# Antibody Fv design against an HTH arsR-type domain-containing protein

The target is an HTH arsR-type domain-containing protein from a Hyphomicrobiales bacterium.

Target sequence: MDQEQAIECFSAMAQETRLAILKLLMRKSPDGIRVSDISGKLDIVPSTLSGHLSVLRRSGLLNSNRNQREIFYSADLETINDLMLFIVEECCDGNLDSCEKTFRLLLSKTEKV

Starting Fv, numbered sequentially along each chain: VH: QVQLVQSGAEVKKPGSSVKVSCKASGGTLGNDYVSWVRQAPGQGLEWMGWIKPNNGRKNYAQKFQGRVIITADESSNTAYMELNSLKSEDTAVYYCAKSKSGYYEYYYGSSGLALDIWGQGTMVTVSS VL: DIVLTQTPLSLPVSLGDQASISCRSSQSDYYGLYLISRHWYLQKPGQSPKLLIYKVSNRASGVPDRFSGSGSGTDFTLKISRVEAEDLGVYFCSQSVGRKSITFGAGTKLELK

Structure prediction before any mutation:
Amino acid sequence: MDQEQAIECFSAMAQETRLAILKLLMRKSPDGIRVSDISGKLDIVPSTLSGHLSVLRRSGLLNSNRNQREIFYSADLETINDLMLFIVEECCDGNLDSCEKTFRLLLSKTEKV
Amino acid sequence: QVQLVQSGAEVKKPGSSVKVSCKASGGTLGNDYVSWVRQAPGQGLEWMGWIKPNNGRKNYAQKFQGRVIITADESSNTAYMELNSLKSEDTAVYYCAKSKSGYYEYYYGSSGLALDIWGQGTMVTVSS
Amino acid sequence: DIVLTQTPLSLPVSLGDQASISCRSSQSDYYGLYLISRHWYLQKPGQSPKLLIYKVSNRASGVPDRFSGSGSGTDFTLKISRVEAEDLGVYFCSQSVGRKSITFGAGTKLELK
Repeated sequence: MDQEQAIECFSAMAQETRLAILKLLMRKSPDGIRVSDISGKLDIVPSTLSGHLSVLRRSGLLNSNRNQREIFYSADLETINDLMLFIVEECCDGNLDSCEKTFRLLLSKTEKV
Repeated sequence: QVQLVQSGAEVKKPGSSVKVSCKASGGTLGNDYVSWVRQAPGQGLEWMGWIKPNNGRKNYAQKFQGRVIITADESSNTAYMELNSLKSEDTAVYYCAKSKSGYYEYYYGSSGLALDIWGQGTMVTVSS
Repeated sequence: DIVLTQTPLSLPVSLGDQASISCRSSQSDYYGLYLISRHWYLQKPGQSPKLLIYKVSNRASGVPDRFSGSGSGTDFTLKISRVEAEDLGVYFCSQSVGRKSITFGAGTKLELK
């Protein structure tokens, strides 16, 4: 992922409603969820929801799948992974040892079952 | 199974542009990645970039950054590759090829852009 | 830039022979952050390339079991246990660095003596 694409992803997430949509869709991926169910669950007017979904999809953060007449949205987990790798790579500045220590500390705090 | 059918051969002058199409039939591109790969006469394979038609994510090989534009039209199930500022060394067969999204694979990184379906190729000749 | 070095560049055989083609990556990983995937393709005369082996050792659909792949570290190998006439052509090794790049080797021409 290059810097231009990463900026598009960050810009798409930098809005309260779009962040809520993305969080919901990450939980419903890869199967996705119907637009009407997103509208109902998040209490978002369909016309406003359509605009937000378009911004998120154009950034690469969402997938859409058509099942006959219905459109299902899901988070693009590969794009999210690539965005995280972009952040980690920029943090490393080509020095893996410093990033590895930081990354290990973060993972050790999330080891809960 | 999905098949990829490319546009016909083209003859171009140096400094011009070419746009090659790649239409999927027998299914949709869906969550797949479409790569463009070229092969100069008697030479090996060179990856140019990919697009994910579903959400428009793309990535270009550094060598072609600034000269190549990869696009897709989801409604027509077609991907496109445009190469600008053509030179004689751009004479090659241009392939589109697709790979499944790694998410289909159990471990997410597992497919690693394995190109499992290829178009028939499009010969582009650049001559003065 | 990653270079894949194939050996040999030309492999003359008799039908029924074993054949072995090697590929070496100039770089073992890309900062250790990206998943590295390694594949093999066959291009028969006048045809498009076809996927033979993906992820080092997995045969693509319809590929006979006389084809096998193996490897570790920077080195990976394609073996053909008993060469048949339809196996003749150019073999390409390939490496992808996550979704960031795809690299091909120069090719190995498998041809009759």

All structures and outcomes here are computational predictions of the binding interface, not measurements.

## Round 1: heavy-chain K52->D and G102->Q

Heavy-chain K52->D in CDR-H2, together with G102->Q in CDR-H3, is predicted to destabilize the complex severely. In the starting design, K52 hydrogen-bonds to target N63 and forms a salt bridge with target D76, while the G102 backbone hydrogen-bonds to target E78.

The variant cannot be placed reliably on the target, so its contacts are unknown. Aspartate probably repels D76, and glutamine may crowd a spot where the loop backbone approaches the target closely. The starting design remains the current lead.

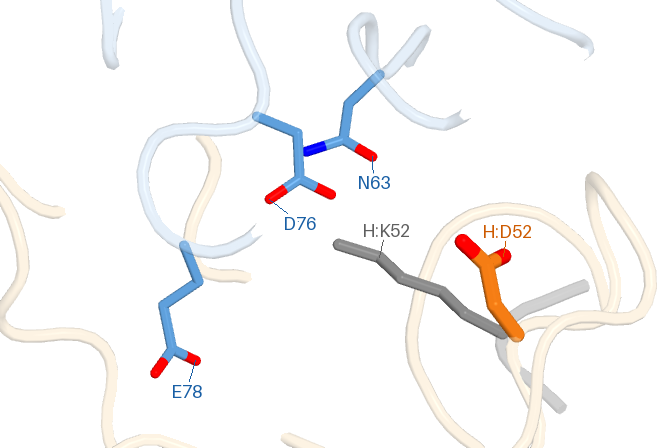
Heavy-chain K52->D beside target N63, D76 and E78, with the old side chain in gray, the new one in orange and target residues in blue. In every panel, a dashed line is a polar contact in that particular model; the text follows the consensus of the predictions, so the two can differ.

## Round 2: heavy-chain Y103->I and light-chain R99->H

The variant with heavy-chain Y103->I in CDR-H3 and light-chain R99->H in CDR-L3 ranks worse than the current lead. Isoleucine keeps the tyrosine's packing against target P30 and L77.

Light-chain R99 lies against target E78, hydrogen-bonds to its backbone and forms salt bridges with E78 and D82. Histidine retains only the packing on E78 and a hydrogen bond to D82. Light-chain Y34 also loses its hydrogen bond to target E89. A shorter, mostly neutral side chain plausibly suits this acidic helix less well, though the paired change prevents firm attribution. Neither substitution is kept.

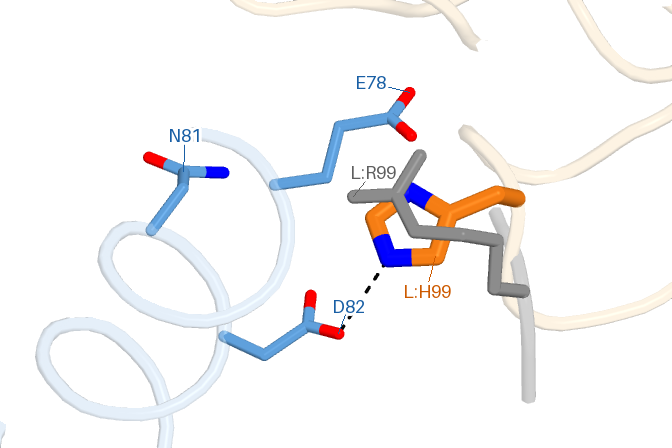
Light-chain R99->H with target E78, N81 and D82.

## Round 3: heavy-chain Y33->R and light-chain G32->S

Combining heavy-chain Y33->R in CDR-H1 with light-chain G32->S in CDR-L1 is expected to reduce affinity. The tyrosine both rests against target E78 and hydrogen-bonds to it. Arginine offers a salt bridge instead, but light-chain R99 loses its own salt bridge to E78, suggesting that the arginines compete for the carboxylate.

Light-chain G32 only grazes target L96, and serine makes no persistent contact. The current lead stands.

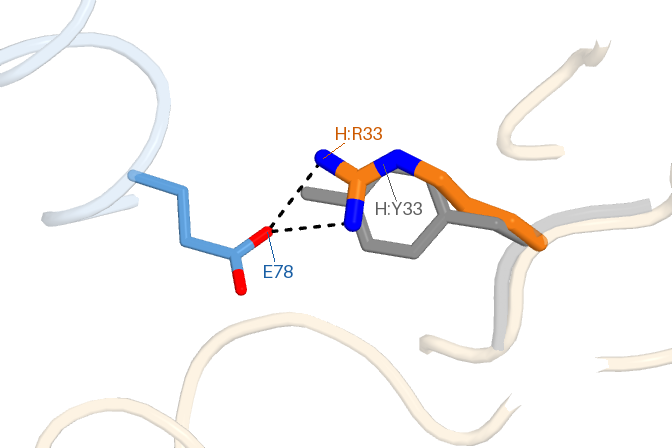
Heavy-chain Y33->R next to target E78.

## Round 4: heavy-chain Y103->F and light-chain R99->K

With heavy-chain Y103->F and light-chain R99->K, the design ranks far worse. No dependable binding mode emerges, so neither new side chain's contacts can be assessed.

Phenylalanine preserves the ring that meets target P30 and L77, and lysine preserves the charge facing target E78 and D82. One possible explanation is that charge alone is insufficient: arginine's broad guanidinium group can engage several acceptors in a geometry that lysine cannot copy. Both substitutions are discarded.

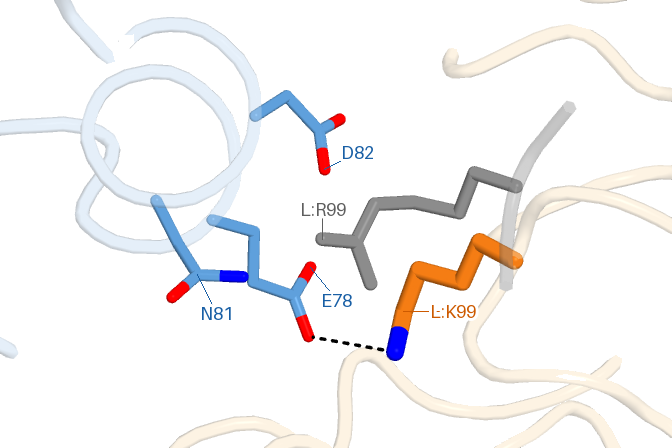
Light-chain R99->K alongside target E78, N81 and D82.

## Round 5: heavy-chain Y108->L and light-chain L33->I

Heavy-chain Y108->L in CDR-H3 and light-chain L33->I in CDR-L1 leave predicted affinity about the same. Y108 has no lasting contact with the target, and leucine merely brushes target N81, L85, F103 and L107.

Light-chain L33 sits against target V88, while isoleucine also reaches L85 and E89. Light-chain Y30 gains packing against target R104, but light-chain Y31 loses it against target L96. These gains and losses may cancel, and the current lead is retained.

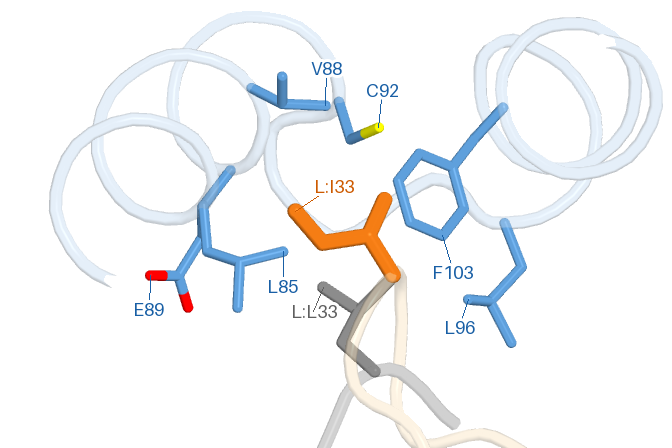
Light-chain L33->I among target L85, V88, E89, C92, L96 and F103.

## Round 6: heavy-chain K52->Y and Y103->W

The heavy-chain pair K52->Y and Y103->W is predicted to destabilize the complex. The binder's placement is too uncertain to describe new contacts.

Tyrosine cannot reproduce the lysine's salt bridge with target D76, so, as in round 1, the loss of positive charge may matter. Tryptophan also adds bulk where Y103 meets target P30 and L77. Neither is carried forward.

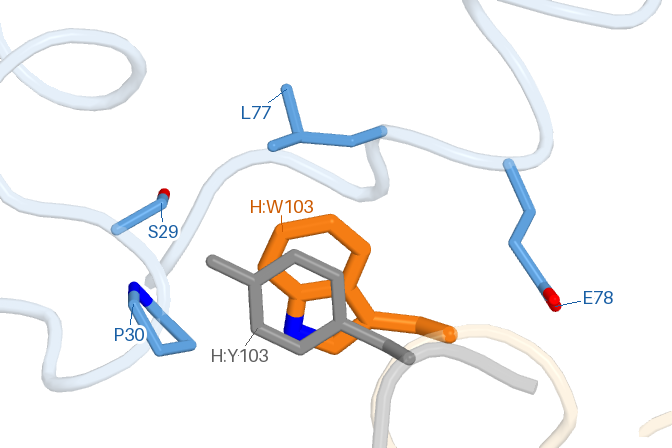
Heavy-chain Y103->W near target S29, P30, L77 and E78.

## Round 7: heavy-chain Y103->G and light-chain Y31->K

Substituting heavy-chain Y103->G and light-chain Y31->K, in CDR-L1, gives a design that ranks about level with the current lead. Glycine gives up the packing against target P30 and L77 and only skims E78. Lysine loses the tyrosine's contact with target L96 and finds no stable partner.

Both rings therefore appear dispensable in this background. This hints that the losses in rounds 2, 4 and 6 owe more to light-chain R99 and heavy-chain K52, although a poorly fitting side chain at heavy-chain 103 could still do harm. The current lead is unchanged.

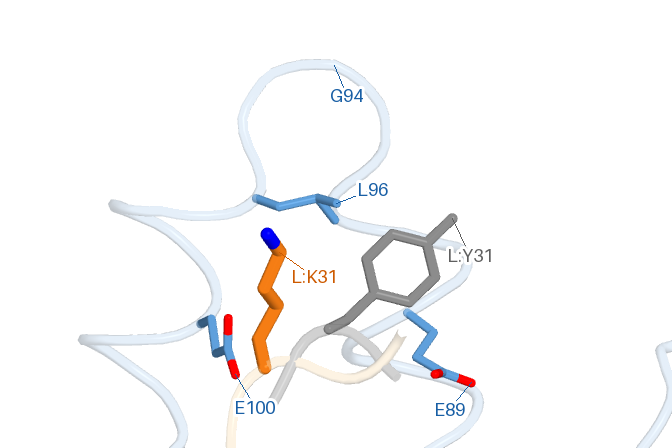
Light-chain Y31->K with target E89, G94, L96 and E100.

## Round 8: heavy-chain N54->F and N55->M

Heavy-chain N54->F and N55->M, neighbours in CDR-H2, are expected to reduce affinity. N54 hydrogen-bonds through its backbone to target R57, lies against target N63 and hydrogen-bonds to the backbone of target S64. N55 sits against target G60 and hydrogen-bonds to the G60 and L62 backbones, as well as to N63 and D76.

Phenylalanine makes only a glancing contact with target R57, and methionine simply leans on L62. The binder shifts: heavy-chain N31 gains a hydrogen bond to the target S64 backbone, while heavy-chain Y103 leaves target P30 and light-chain Y31 leaves target L96. Nonpolar side chains seem poorly matched to the exposed backbone of this target loop and strand. The pair is dropped.

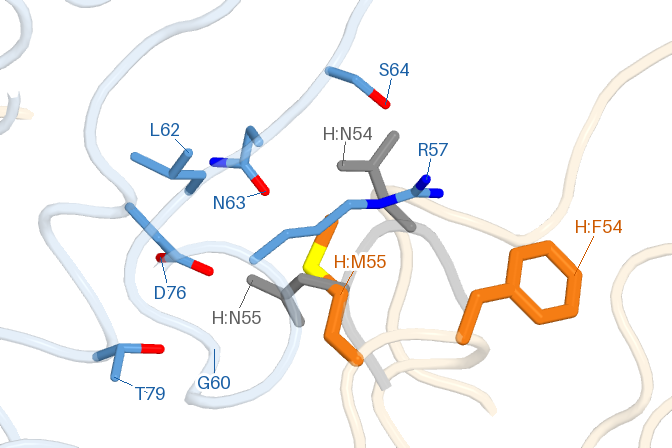
Heavy-chain N55->M and N54->F with target R57, G60, L62, N63, S64, D76 and T79.

## Round 9: heavy-chain N54->D and G102->F

A large drop in affinity is predicted for heavy-chain N54->D with G102->F. The variant has no well-defined position on the target.

Aspartate matches asparagine in size but lacks its amide donor, which may be needed at the target S64 backbone. Phenylalanine may obstruct the binder backbone's approach to target E78, as glutamine might in round 1. Their effects cannot be separated, and the current lead stays.

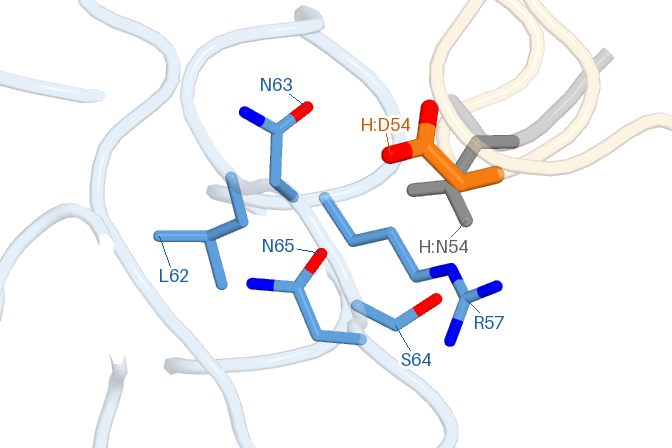
Heavy-chain N54->D beside target R57, L62, N63, S64 and N65.

## Round 10: heavy-chain N54->A and Y103->V

Heavy-chain N54->A plus Y103->V ranks worse. Alanine keeps the backbone hydrogen bond to target R57 but loses the contacts with N63 and S64. Valine still meets target P30, though no longer L77.

Since removing the Y103 side chain is tolerated in round 7, the missing asparagine is the likelier cause. That reading also fits the phenylalanine and aspartate variants at position 54. Neither substitution is adopted.

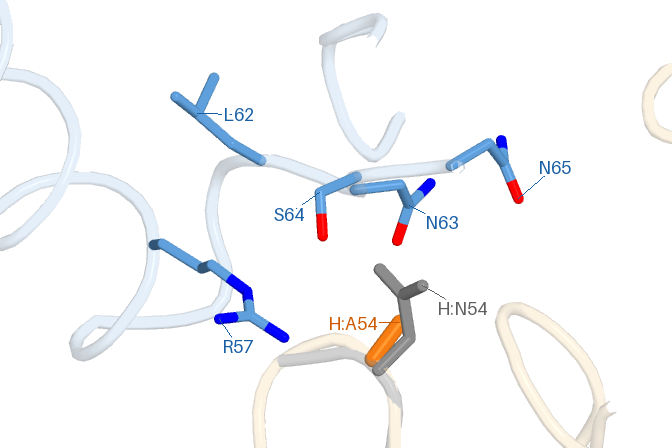
Heavy-chain N54->A with target R57, L62, N63, S64 and N65.

## Round 11: heavy-chain Y33->F and Y108->S

Together, heavy-chain Y33->F and Y108->S are predicted to destabilize the complex. Phenylalanine still rests against target E78 but has no hydroxyl to hydrogen-bond with it. Position 108 makes no consistent target contact before or after.

Heavy-chain K52 gains a salt bridge to E78, and the light-chain G32 backbone gains a hydrogen bond to target R104, while heavy-chain N55 loses its bond to target N63. Taken with round 3, this suggests that E78 is best served by tyrosine's combination of ring and hydroxyl. The starting design is still the current lead.

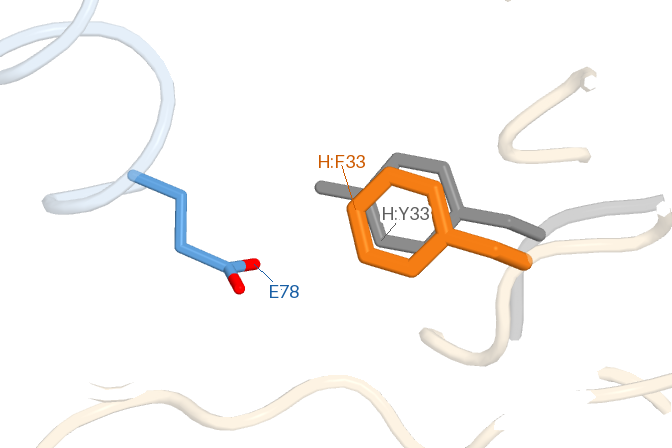
Heavy-chain Y33->F next to target E78.

## Round 12: heavy-chain N31->R and light-chain L33->F

Heavy-chain N31->R in CDR-H1, paired with light-chain L33->F, is expected to enhance affinity. The asparagine hardly reaches target N63 and N65. The longer arginine lies against N63 and hydrogen-bonds to target S74 and the target P30 backbone.

Phenylalanine extends the leucine's contact with target V88 to include L85, E100 and R104. Its larger ring plausibly covers this partly hydrophobic helical surface better than leucine or isoleucine. Heavy-chain N55 loses its hydrogen bond to target N63, apparently a tolerable cost. Either substitution could drive the gain, and both enter the current lead.

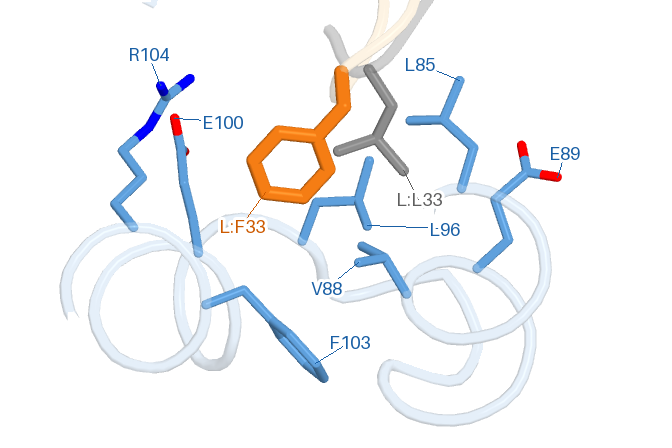
Light-chain L33->F among target L85, V88, E89, L96, E100, F103 and R104.

## Round 13: heavy-chain R31->Y and light-chain Y34->N

Adding heavy-chain R31->Y and light-chain Y34->N, in CDR-L1, yields a design that ranks better than the round 12 lead. Tyrosine gives up the arginine's hydrogen bonds and lies against target N63 and N65, where a flat ring may suit the strand surface.

Light-chain Y34 contacts target L85 and E89 and hydrogen-bonds to E89. Asparagine keeps only the hydrogen bond. The contacts alone do not explain the improvement, and neither substitution is tested separately. Both join light-chain F33 in the current lead.

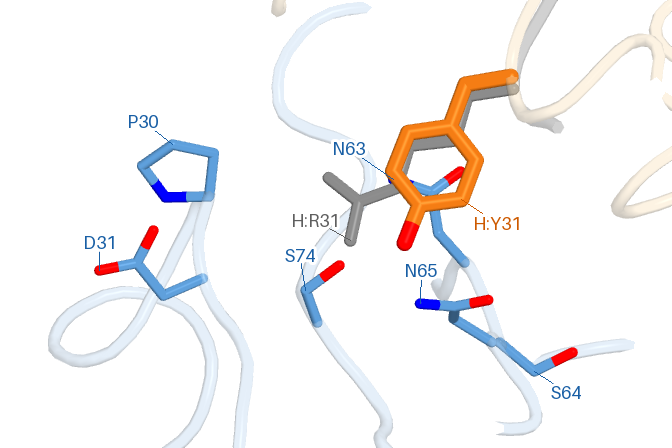
Heavy-chain R31->Y with target P30, D31, N63, S64, N65 and S74.

## Round 14: light-chain Y31->F and R99->L

Light-chain Y31->F and R99->L are predicted to destabilize the complex sharply. In the current lead, light-chain Y31 touches target E89 and L96, whereas phenylalanine touches only L96. Leucine stays against target E78 but loses the arginine's salt bridges to E78 and D82 and its hydrogen bonds to N81 and the E78 backbone.

Light-chain N34 also loses its hydrogen bond to target E89. New packing of heavy-chain Y103 on target L77, and of light-chain L35 on target L85, does not compensate. Given rounds 2, 4 and 7, losing the arginine is probably the main cost. The current lead is kept.

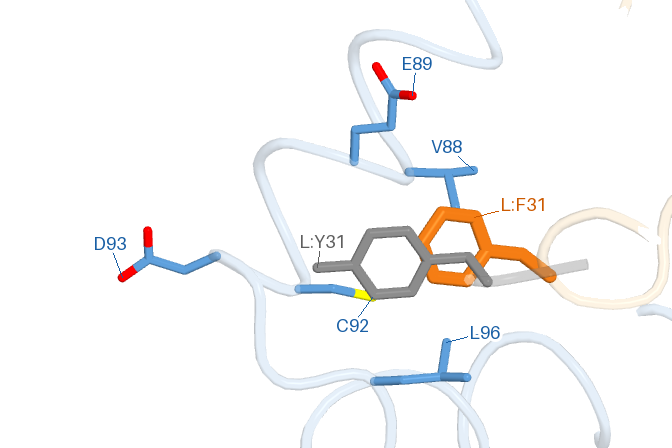
Light-chain Y31->F near target V88, E89, C92, D93 and L96.

## The resulting design

The round 13 design is the best overall, carrying heavy-chain N31->Y and light-chain L33->F and Y34->N relative to the start. It ranks far better than the starting Fv, and its predicted interface is moderately confident.

Final sequence: VH: QVQLVQSGAEVKKPGSSVKVSCKASGGTLGYDYVSWVRQAPGQGLEWMGWIKPNNGRKNYAQKFQGRVIITADESSNTAYMELNSLKSEDTAVYYCAKSKSGYYEYYYGSSGLALDIWGQGTMVTVSS VL: DIVLTQTPLSLPVSLGDQASISCRSSQSDYYGFNLISRHWYLQKPGQSPKLLIYKVSNRASGVPDRFSGSGSGTDFTLKISRVEAEDLGVYFCSQSVGRKSITFGAGTKLELK

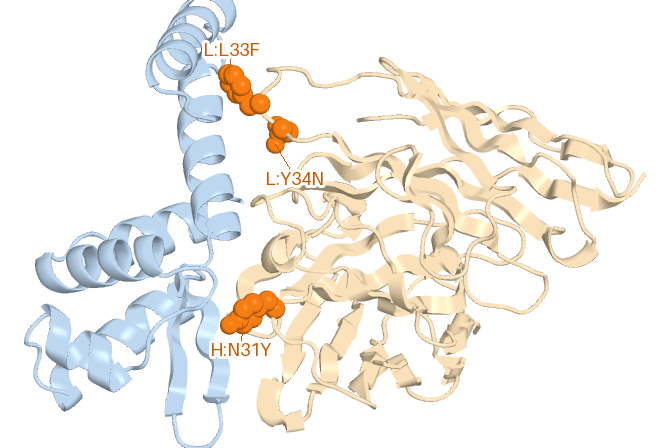
The whole final complex, with the target in pale blue, the binder in pale orange and side chains that differ from the start as orange spheres.

## What this target wants from a binder

The predictions favor positive charges and hydrogen-bond donors facing the target's acidic residues. Light-chain R99 engages target E78 and D82, with heavy-chain Y33, S101 and the G102 backbone also surrounding E78. Heavy-chain K52 pairs with target D76, heavy-chain R57 with target D82, and light-chain K100 with target E89. In the opposite polarity, heavy-chain framework E74 pairs with target R57.

Along target G60 to S64, the predictions favor the small amides of heavy-chain N54 and N55. Aromatic rings are favored at heavy-chain 31, over target N63 and N65, and at light-chain 33, which finally sits against target L85, V88 and F103. Asparagine at light-chain 34 suffices to hydrogen-bond with target E89, while heavy-chain 103 and 108 appear less important.

Every substitution is tested in a pair, so individual preferences remain inferences. The predictions argue against replacing light-chain R99, even with lysine, or removing the charge of heavy-chain K52. They also disfavor enlarging heavy-chain G102, losing the heavy-chain Y33 hydroxyl, or exchanging the CDR-H2 asparagines for nonpolar or acidic side chains.